Changing a minibinder against the esterase YbfF

The target is YbfF, a bacterial esterase, and the sequence used here may represent one domain of the protein. The site is a surface of helices and adjoining loops that mixes charged, polar and hydrophobic side chains.

Target sequence: MTSPAPRSGAVSLACERFGEGPPLVFLHGLFGSGRNFRSIARAFAPRFTCFLVDLRNHGQSPHARPADYPAMAADLFALLDRQGLAAADLVGHSMAGKVAMYAALADPARVRRLAVLDIAPIRYRHDHRQLIDALLALELSTIRRRADADAALAAAVPDASLRAFLLQNLVFDAEGRAAWRVALAILREDMDRLLDFPLPNEDACFRGPALFLRGGRSAYVPAEAEHAIRRLFPRAEFATIADAGHWLHAERPEDVRRALASFLAHPRDRRSAG

The starting design, a helical minibinder of 70 residues: MSEPDLEEEVREMLRAFRFRATFADDERERRELLEDIEDYLERLEASGSDNPEVRRREKEIREIFRAVAE

Predicted complex (target, then binder):
Amino acid sequence: MTSPAPRSGAVSLACERFGEGPPLVFLHGLFGSGRNFRSIARAFAPRFTCFLVDLRNHGQSPHARPADYPAMAADLFALLDRQGLAAADLVGHSMAGKVAMYAALADPARVRRLAVLDIAPIRYRHDHRQLIDALLALELSTIRRRADADAALAAAVPDASLRAFLLQNLVFDAEGRAAWRVALAILREDMDRLLDFPLPNEDACFRGPALFLRGGRSAYVPAEAEHAIRRLFPRAEFATIADAGHWLHAERPEDVRRALASFLAHPRDRRSAG
Amino acid sequence: MSEPDLEEEVREMLRAFRFRATFADDERERRELLEDIEDYLERLEASGSDNPEVRRREKEIREIFRAVAE
Repeated sequence: MTSPAPRSGAVSLACERFGEGPPLVFLHGLFGSGRNFRSIARAFAPRFTCFLVDLRNHGQSPHARPADYPAMAADLFALLDRQGLAAADLVGHSMAGKVAMYAALADPARVRRLAVLDIAPIRYRHDHRQLIDALLALELSTIRRRADADAALAAAVPDASLRAFLLQNLVFDAEGRAAWRVALAILREDMDRLLDFPLPNEDACFRGPALFLRGGRSAYVPAEAEHAIRRLFPRAEFATIADAGHWLHAERPEDVRRALASFLAHPRDRRSAG
Repeated sequence: MSEPDLEEEVREMLRAFRFRATFADDERERRELLEDIEDYLERLEASGSDNPEVRRREKEIREIFRAVAE
């Protein structure tokens, strides 16, 4: 097959690939990276080819403007093309749940099944710009170890787990100099776009199987969001992990693994038309 | 540091160490985590606290260390 030239603006995403079987793509949320799913994804390697993707502006992937859902979905489609994949199962957390939803709505034929972790296709009002500003305010020249950065962030970001999550983006070179691997300025600039959810068209609908898995202590998927979800994803199933917050794959990885396993195991394989 | 402040600090550090252990798949980051845990445990020992909550959380932090080291 002759691959078409990449679309203008699409970037080549870094990803880790392992396992054997139908493609299963894991997409991390804001300030994450593909490794956030490695432990969970390994449970699926016997039956799936797993892809741990770094979205643009994160991990080992290029930094690029804009940071919005159409651009990130285009990157994902380019990745599928490069891998020779007509379609894949998608698992997306938070911001990347919106990437996965947008991809499923924009080109349903490229998405077999969709699992969304703790996000809805709605506009959110909580603003992460203050978190980015706290990170940018760190004097990296005084930071020699991750623990130094953690201590320096504590006043601005009191939640220790959130600090640990953000600081996974702090890297150190061979001389021990700290740097941010995440494109903080680009993400700050486009934060309004990331908080929103654009539709690819007025009639967009994904009729394939979809799982919306939420944390029981999280407010991200309130009851009033279910109507918006069912309108776009009529086959949506809902599940809740009672003792998890927004980062459910970090807080309750076994429960997430079980919910995903249940969703991905059922009846699709019964039709072995090859 | 007062005992109530130390209790809160230890709880927060325990949660953060658990979070890092869940995502630490890079060999360098695993090594950093183990070093940070050791450093923190030394600070707790130096504090001399007899507080049962601090000791219980300290035990949980040691369990994380062993799980990551193996």

All structures and effects on binding described here come from prediction, and none from laboratory measurement. Each variant changes the binder and is compared with the parent sequence, meaning the best design up to that point.

What follows from p.Asp26Tyr, at a binder loop residue that makes no lasting contact with the target? The change is computed to be strongly unfavorable, and the variant cannot be placed reliably on YbfF. Lost contacts do not explain this. Aspartate often stabilizes turns and helix starts, so tyrosine may disturb the link between the first two helices.

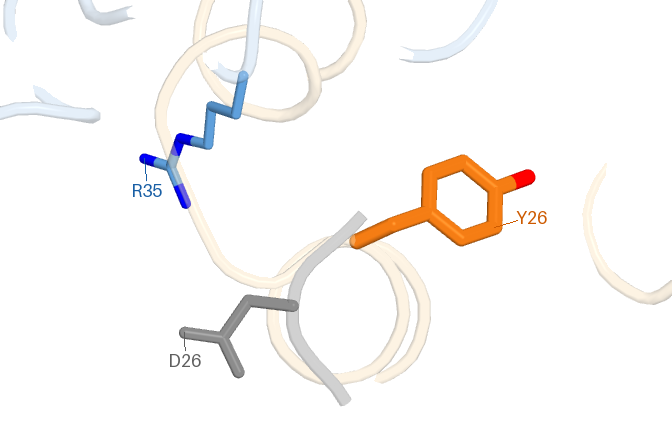
The p.Asp26Tyr variant laid onto the parent's pose near target Arg35, with the old side chain gray, the new one orange and target residues blue. Each close-up shows one of several predicted models, with close polar atoms joined by dashes; the description keeps to bonds found in a majority of the models.

How does p.Arg15Lys fare in helix 1, where the arginine only grazes target Ser161? Predicted binding is about the same, so the parent sequence stays. Lysine grazes the same serine, while binder Phe23 adds contact with target Gln168 and binder Glu32 with target Arg146. One long, positive side chain apparently substitutes for another at this marginal contact.

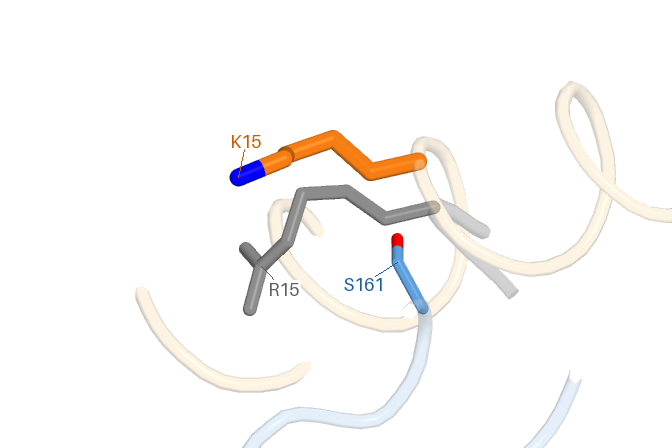
Close-up of p.Arg15Lys with target Ser161.

Arg20, in the binder's first helix, rests against target Ala164 and lies near the similarly charged target Arg146. What does p.Arg20Gln do? It yields a poorer predicted binder, with no dependable docking arrangement. Any relief from repulsion seems to be outweighed, perhaps because arginine's long chain supports the local packing or the binder's own fold.

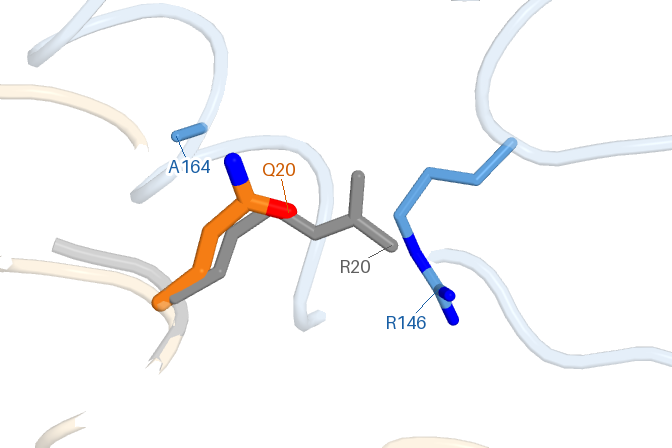
Close-up of p.Arg20Gln with target Arg146 and Ala164.

What happens with p.Ala16Met, where the binder's helix 1 alanine touches target Ala160? The change is computed to be roughly neutral and is not kept. Methionine reaches target Ala160, Ser161 and Ala164, its backbone hydrogen-bonds to Ser161, and binder Phe23 gains contact with target Gln168. A flexible chain seems to fit here, although the extra contacts bring no clear advantage.

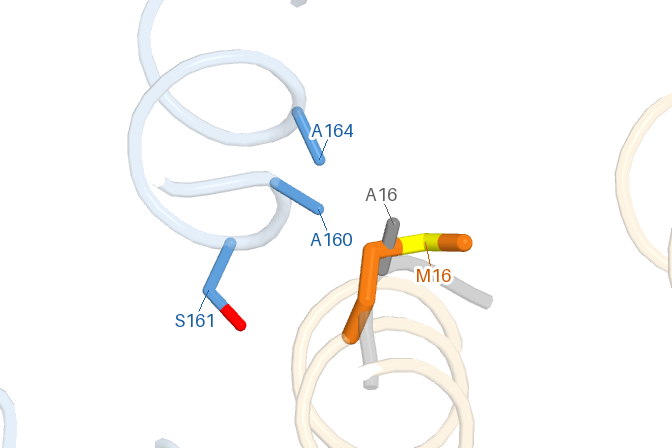
Close-up of p.Ala16Met with target Ala160, Ser161 and Ala164.

In the binder's second helix, Arg28 lies against target Phe172 and Glu29 forms a salt bridge with target Arg35. What is the effect of p.Arg28Asn/p.Glu29Pro? The pair is computed to be unfavorable, and the binder's position becomes uncertain. Asparagine has less reach than arginine, while proline cannot form the salt bridge and may distort the helix. Either change, or both, could be responsible.

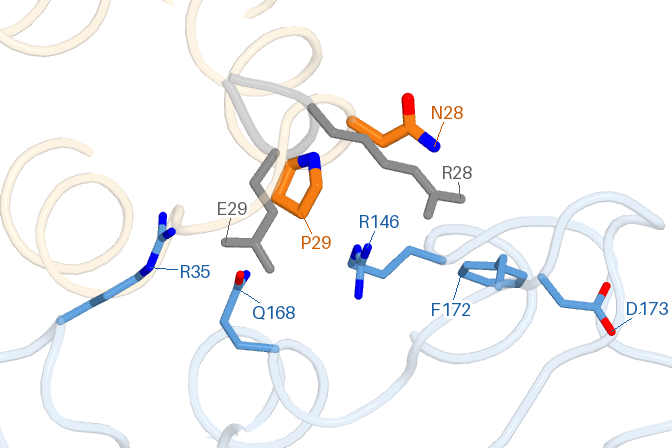
Close-up of p.Arg28Asn/p.Glu29Pro with target residues including Arg35, Arg146 and Phe172.

How does p.Arg20Tyr compare, replacing the binder arginine beside target Ala164 and Arg146 with an aromatic ring? This variant is a poorer predicted binder, again without a trustworthy placement. Since both glutamine and tyrosine do worse, arginine's combination of length, flexibility and charge may matter, though the contacts do not show how.

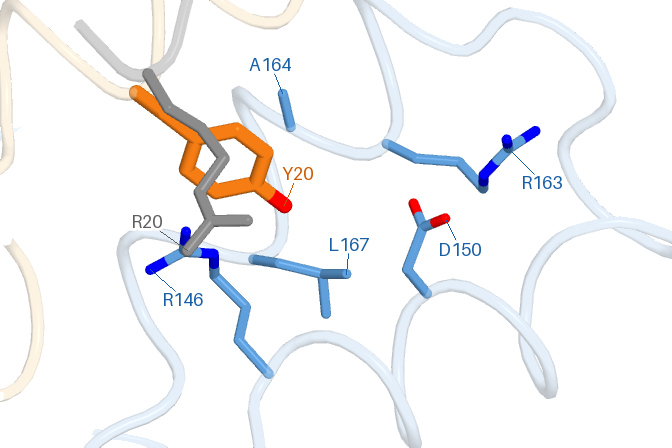
Close-up of p.Arg20Tyr with target residues including Arg146, Arg163 and Ala164.

What comes of p.Glu12Gln, at a helix 1 glutamate that just brushes target Ala160? The change is computed to be favorable, and the variant becomes the parent sequence. Glutamine lightly touches target Pro158 as well as Ala160, hardly enough to explain the gain. Removing a negative charge near target Asp159 may help, at least in this sequence context.

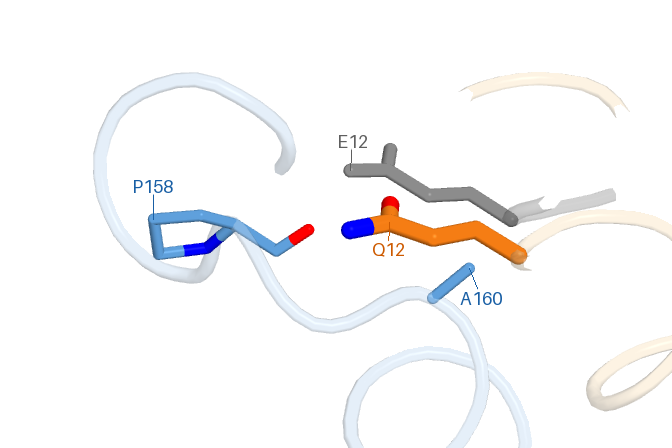
Close-up of p.Glu12Gln with target Pro158 and Ala160.

With Gln12 in place, binder Ala16 still sits against target Ala160. What does p.Ala16Leu bring? The result is a poorer predicted binder. Leucine only skims target Ala160 and Ala164. Elsewhere, binder Phe19 gains contact with target Ser161, binder Thr22 touches and hydrogen-bonds to target Ala250, and binder Arg20 moves away from target Arg146. Methionine was tolerated in the earlier parent, so size alone is an unlikely cause. Branched leucine may adapt less easily and shift the helix.

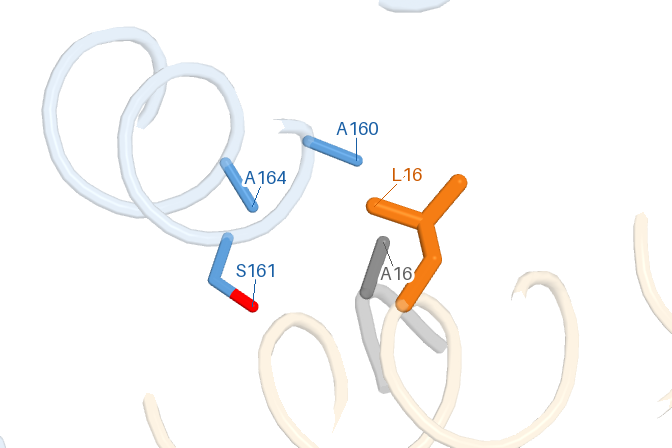
Close-up of p.Ala16Leu with target Ala160, Ser161 and Ala164.

Binder Phe19, in helix 1, nestles against target Ala164, Phe165 and Ala250. What is the outcome of p.Phe19Trp? The variant is a better predicted binder and takes over as the parent sequence. Tryptophan contacts target Phe165, Trp247 and Ala250. Binder Phe23 also shifts, leaving target Ala250 for Arg35 and Gln168 and making a backbone hydrogen bond to Arg35. The larger ring probably fills this hydrophobic, partly aromatic patch more completely.

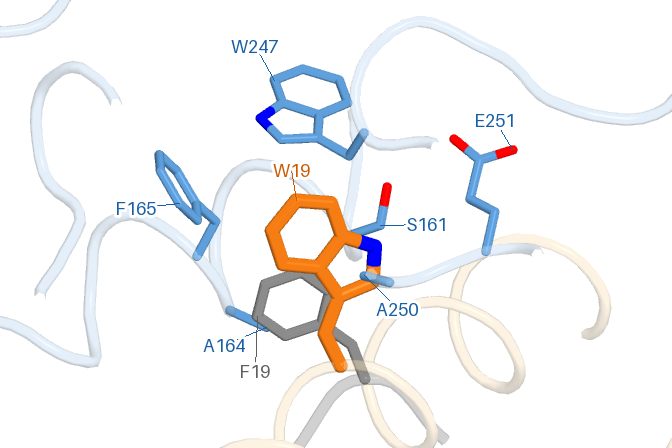
Close-up of p.Phe19Trp with target residues including Phe165, Trp247 and Ala250.

In this parent, binder Arg15 hydrogen-bonds to target Ser161. How does p.Arg15Tyr perform? It is computed to be favorable and is carried forward. Tyrosine hydrogen-bonds to target Arg217 and lies against target Glu251. Binder Arg18 gains a hydrogen bond to the backbone of that glutamate, binder Trp19 reaches target Ala164, and binder Glu8 comes near the negative target Asp159. Binder Arg20, Asp25 and Arg28 lose their packing against target Ala164, Arg35 and Phe172, respectively. A ring tipped with a hydroxyl seems to offer a fit that neither arginine nor lysine supplies.

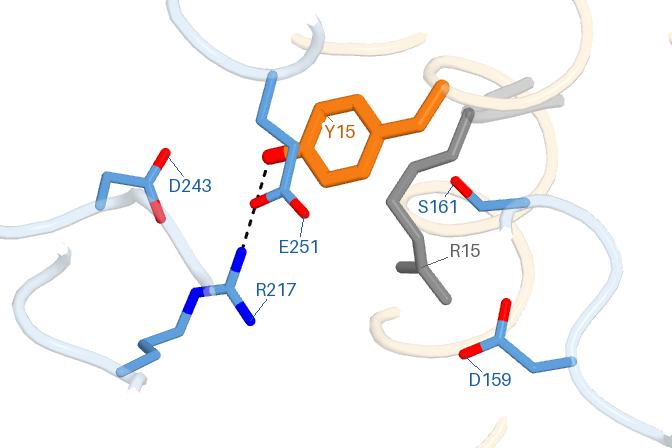
Close-up of p.Arg15Tyr with target residues including Ser161, Arg217 and Glu251.

What about p.Phe23Ala, at the helix 1 ring that now contacts target Arg35, Arg146 and Gln168? The change is computed to be unfavorable. Alanine retains only the Gln168 contact, and binder Glu8 no longer sits near target Asp159. Arginine side chains offer broad surfaces to an aromatic ring, and a methyl group is probably too small to cover them.

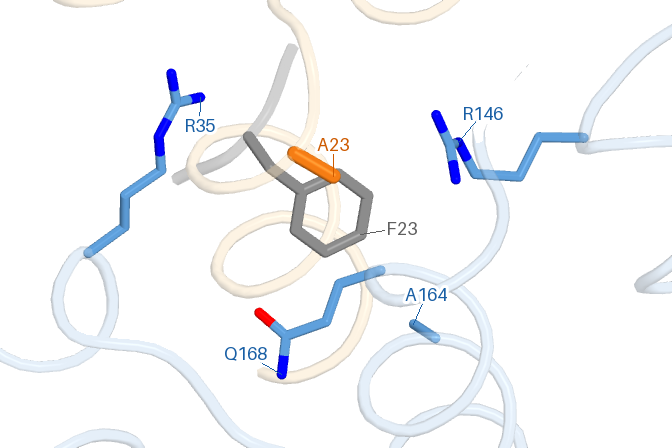
Close-up of p.Phe23Ala with target Arg35, Arg146, Ala164 and Gln168.

Binder Glu8 lies near target Asp159, which is also negative, while binder Ala21 has no persistent target contact. What results from p.Glu8Lys/p.Ala21Met, both in helix 1? Together they give a better predicted binder, which becomes the parent sequence. Neither new residue holds a contact with YbfF, and binder Gln12 loses a hydrogen bond to the backbone of target Ala160. Lysine may relieve repulsion and methionine may support the binder's fold, but their contributions cannot be separated.

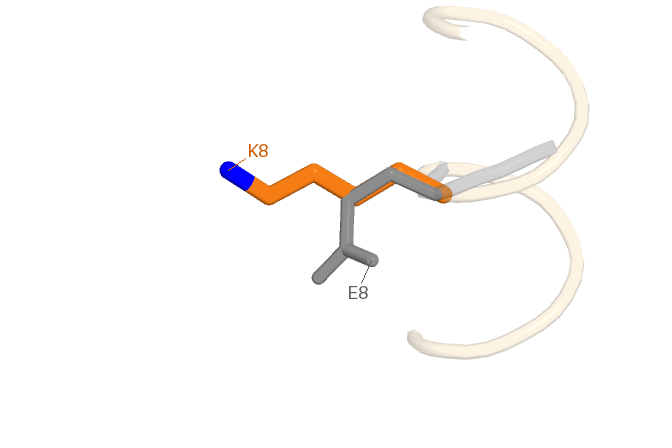
Close-up of p.Glu8Lys, with no target residue near enough to be drawn.

Binder Gln12 now leans on target Asp159. What does the reversion p.Gln12Glu do? Predicted binding is essentially unchanged, and glutamine stays. Glutamate keeps the contact, bringing two negative charges together, but also hydrogen-bonds to the backbone of target Ala160. Binder Tyr15 touches target Ser161, and binder Trp19 hydrogen-bonds to it. These gains may offset the repulsion, suggesting that glutamine's earlier advantage depends on its surroundings.

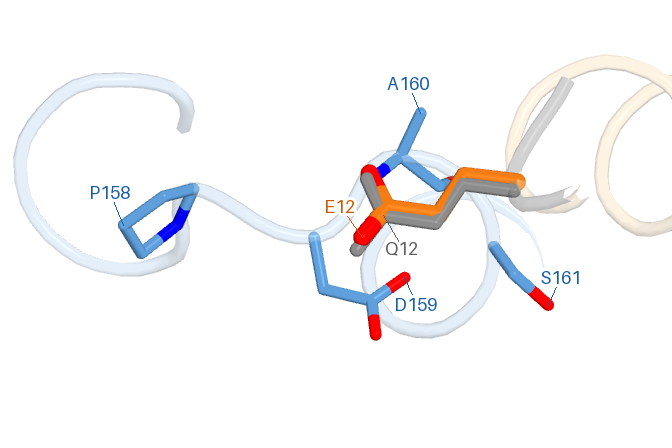
Close-up of p.Gln12Glu with target Pro158, Asp159, Ala160 and Ser161.

Near the end of helix 1, binder Thr22 touches target Arg35 and hydrogen-bonds to it through its own backbone. How does p.Thr22Asn fare? It is computed to be about neutral and is not adopted. Asparagine still touches target Arg35 and now hydrogen-bonds to that residue's backbone, while its own backbone bonds to target Arg38. Binder Gln12, Tyr15 and Arg18 gain contacts with target Ala160, Ser161 and Pro253, respectively, but binder Ala16 leaves target Ala160 and binder Arg28 leaves target Arg145. Either small polar residue appears to suit this position.

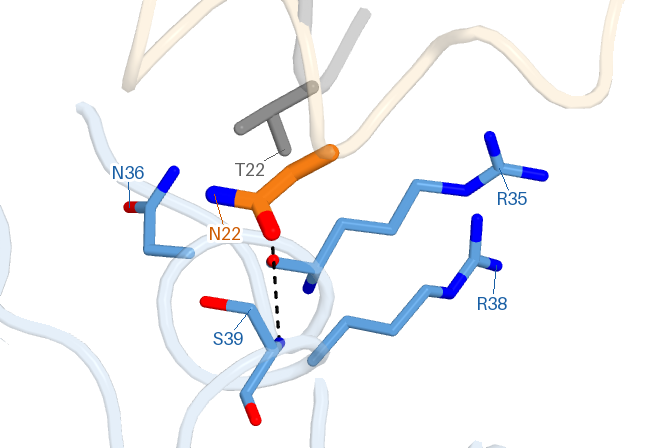
Close-up of p.Thr22Asn with target Arg35, Asn36, Arg38 and Ser39.

The best design overall carries p.Glu8Lys/p.Glu12Gln/p.Arg15Tyr/p.Phe19Trp/p.Ala21Met. It is a far better predicted binder than the starting design, and its interface is modelled with confidence.

Final sequence: MSEPDLEKEVRQMLYAFRWRMTFADDERERRELLEDIEDYLERLEASGSDNPEVRRREKEIREIFRAVAE

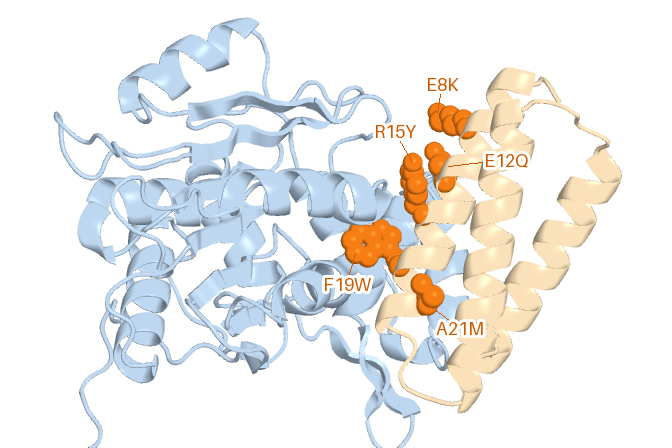
The whole final complex, with the target pale blue, the binder pale orange and the side chains that differ from the start as orange spheres.

Against YbfF, the predictions favor an aromatic face on the binder's first helix. Tryptophan at position 19 covers target Asn36, Ala164, Phe165, Trp247 and Ala250. Phenylalanine at 23 meets target Arg35 and Gln168, and tyrosine at 15 lies against target Glu251, although its hydrogen bond to target Arg217 is absent from the final model. Around them, the predictions accept alanine or methionine at 16, threonine or asparagine at 22, and glutamine at 12, where glutamate does about as well in the later context. Lysine at 8 and methionine at 21 are favored as a pair.

Polar contacts complete the modelled interface. Binder Arg18 hydrogen-bonds to the backbone of target Ala250 and Glu251. Binder Asp25, Glu29 and Glu32 form salt bridges with target Arg35, Arg146 and Arg145, respectively, and binder Arg57 pairs with target Asp243, though none of these bridges is tested alone. The predictions disfavor shrinking the binder's Phe23 to alanine, placing leucine at 16, replacing Arg20 with glutamine or tyrosine, and combining asparagine at 28 with proline at 29. They weigh most heavily against tyrosine in place of the binder's loop residue Asp26, even though that aspartate has no lasting contact with the target.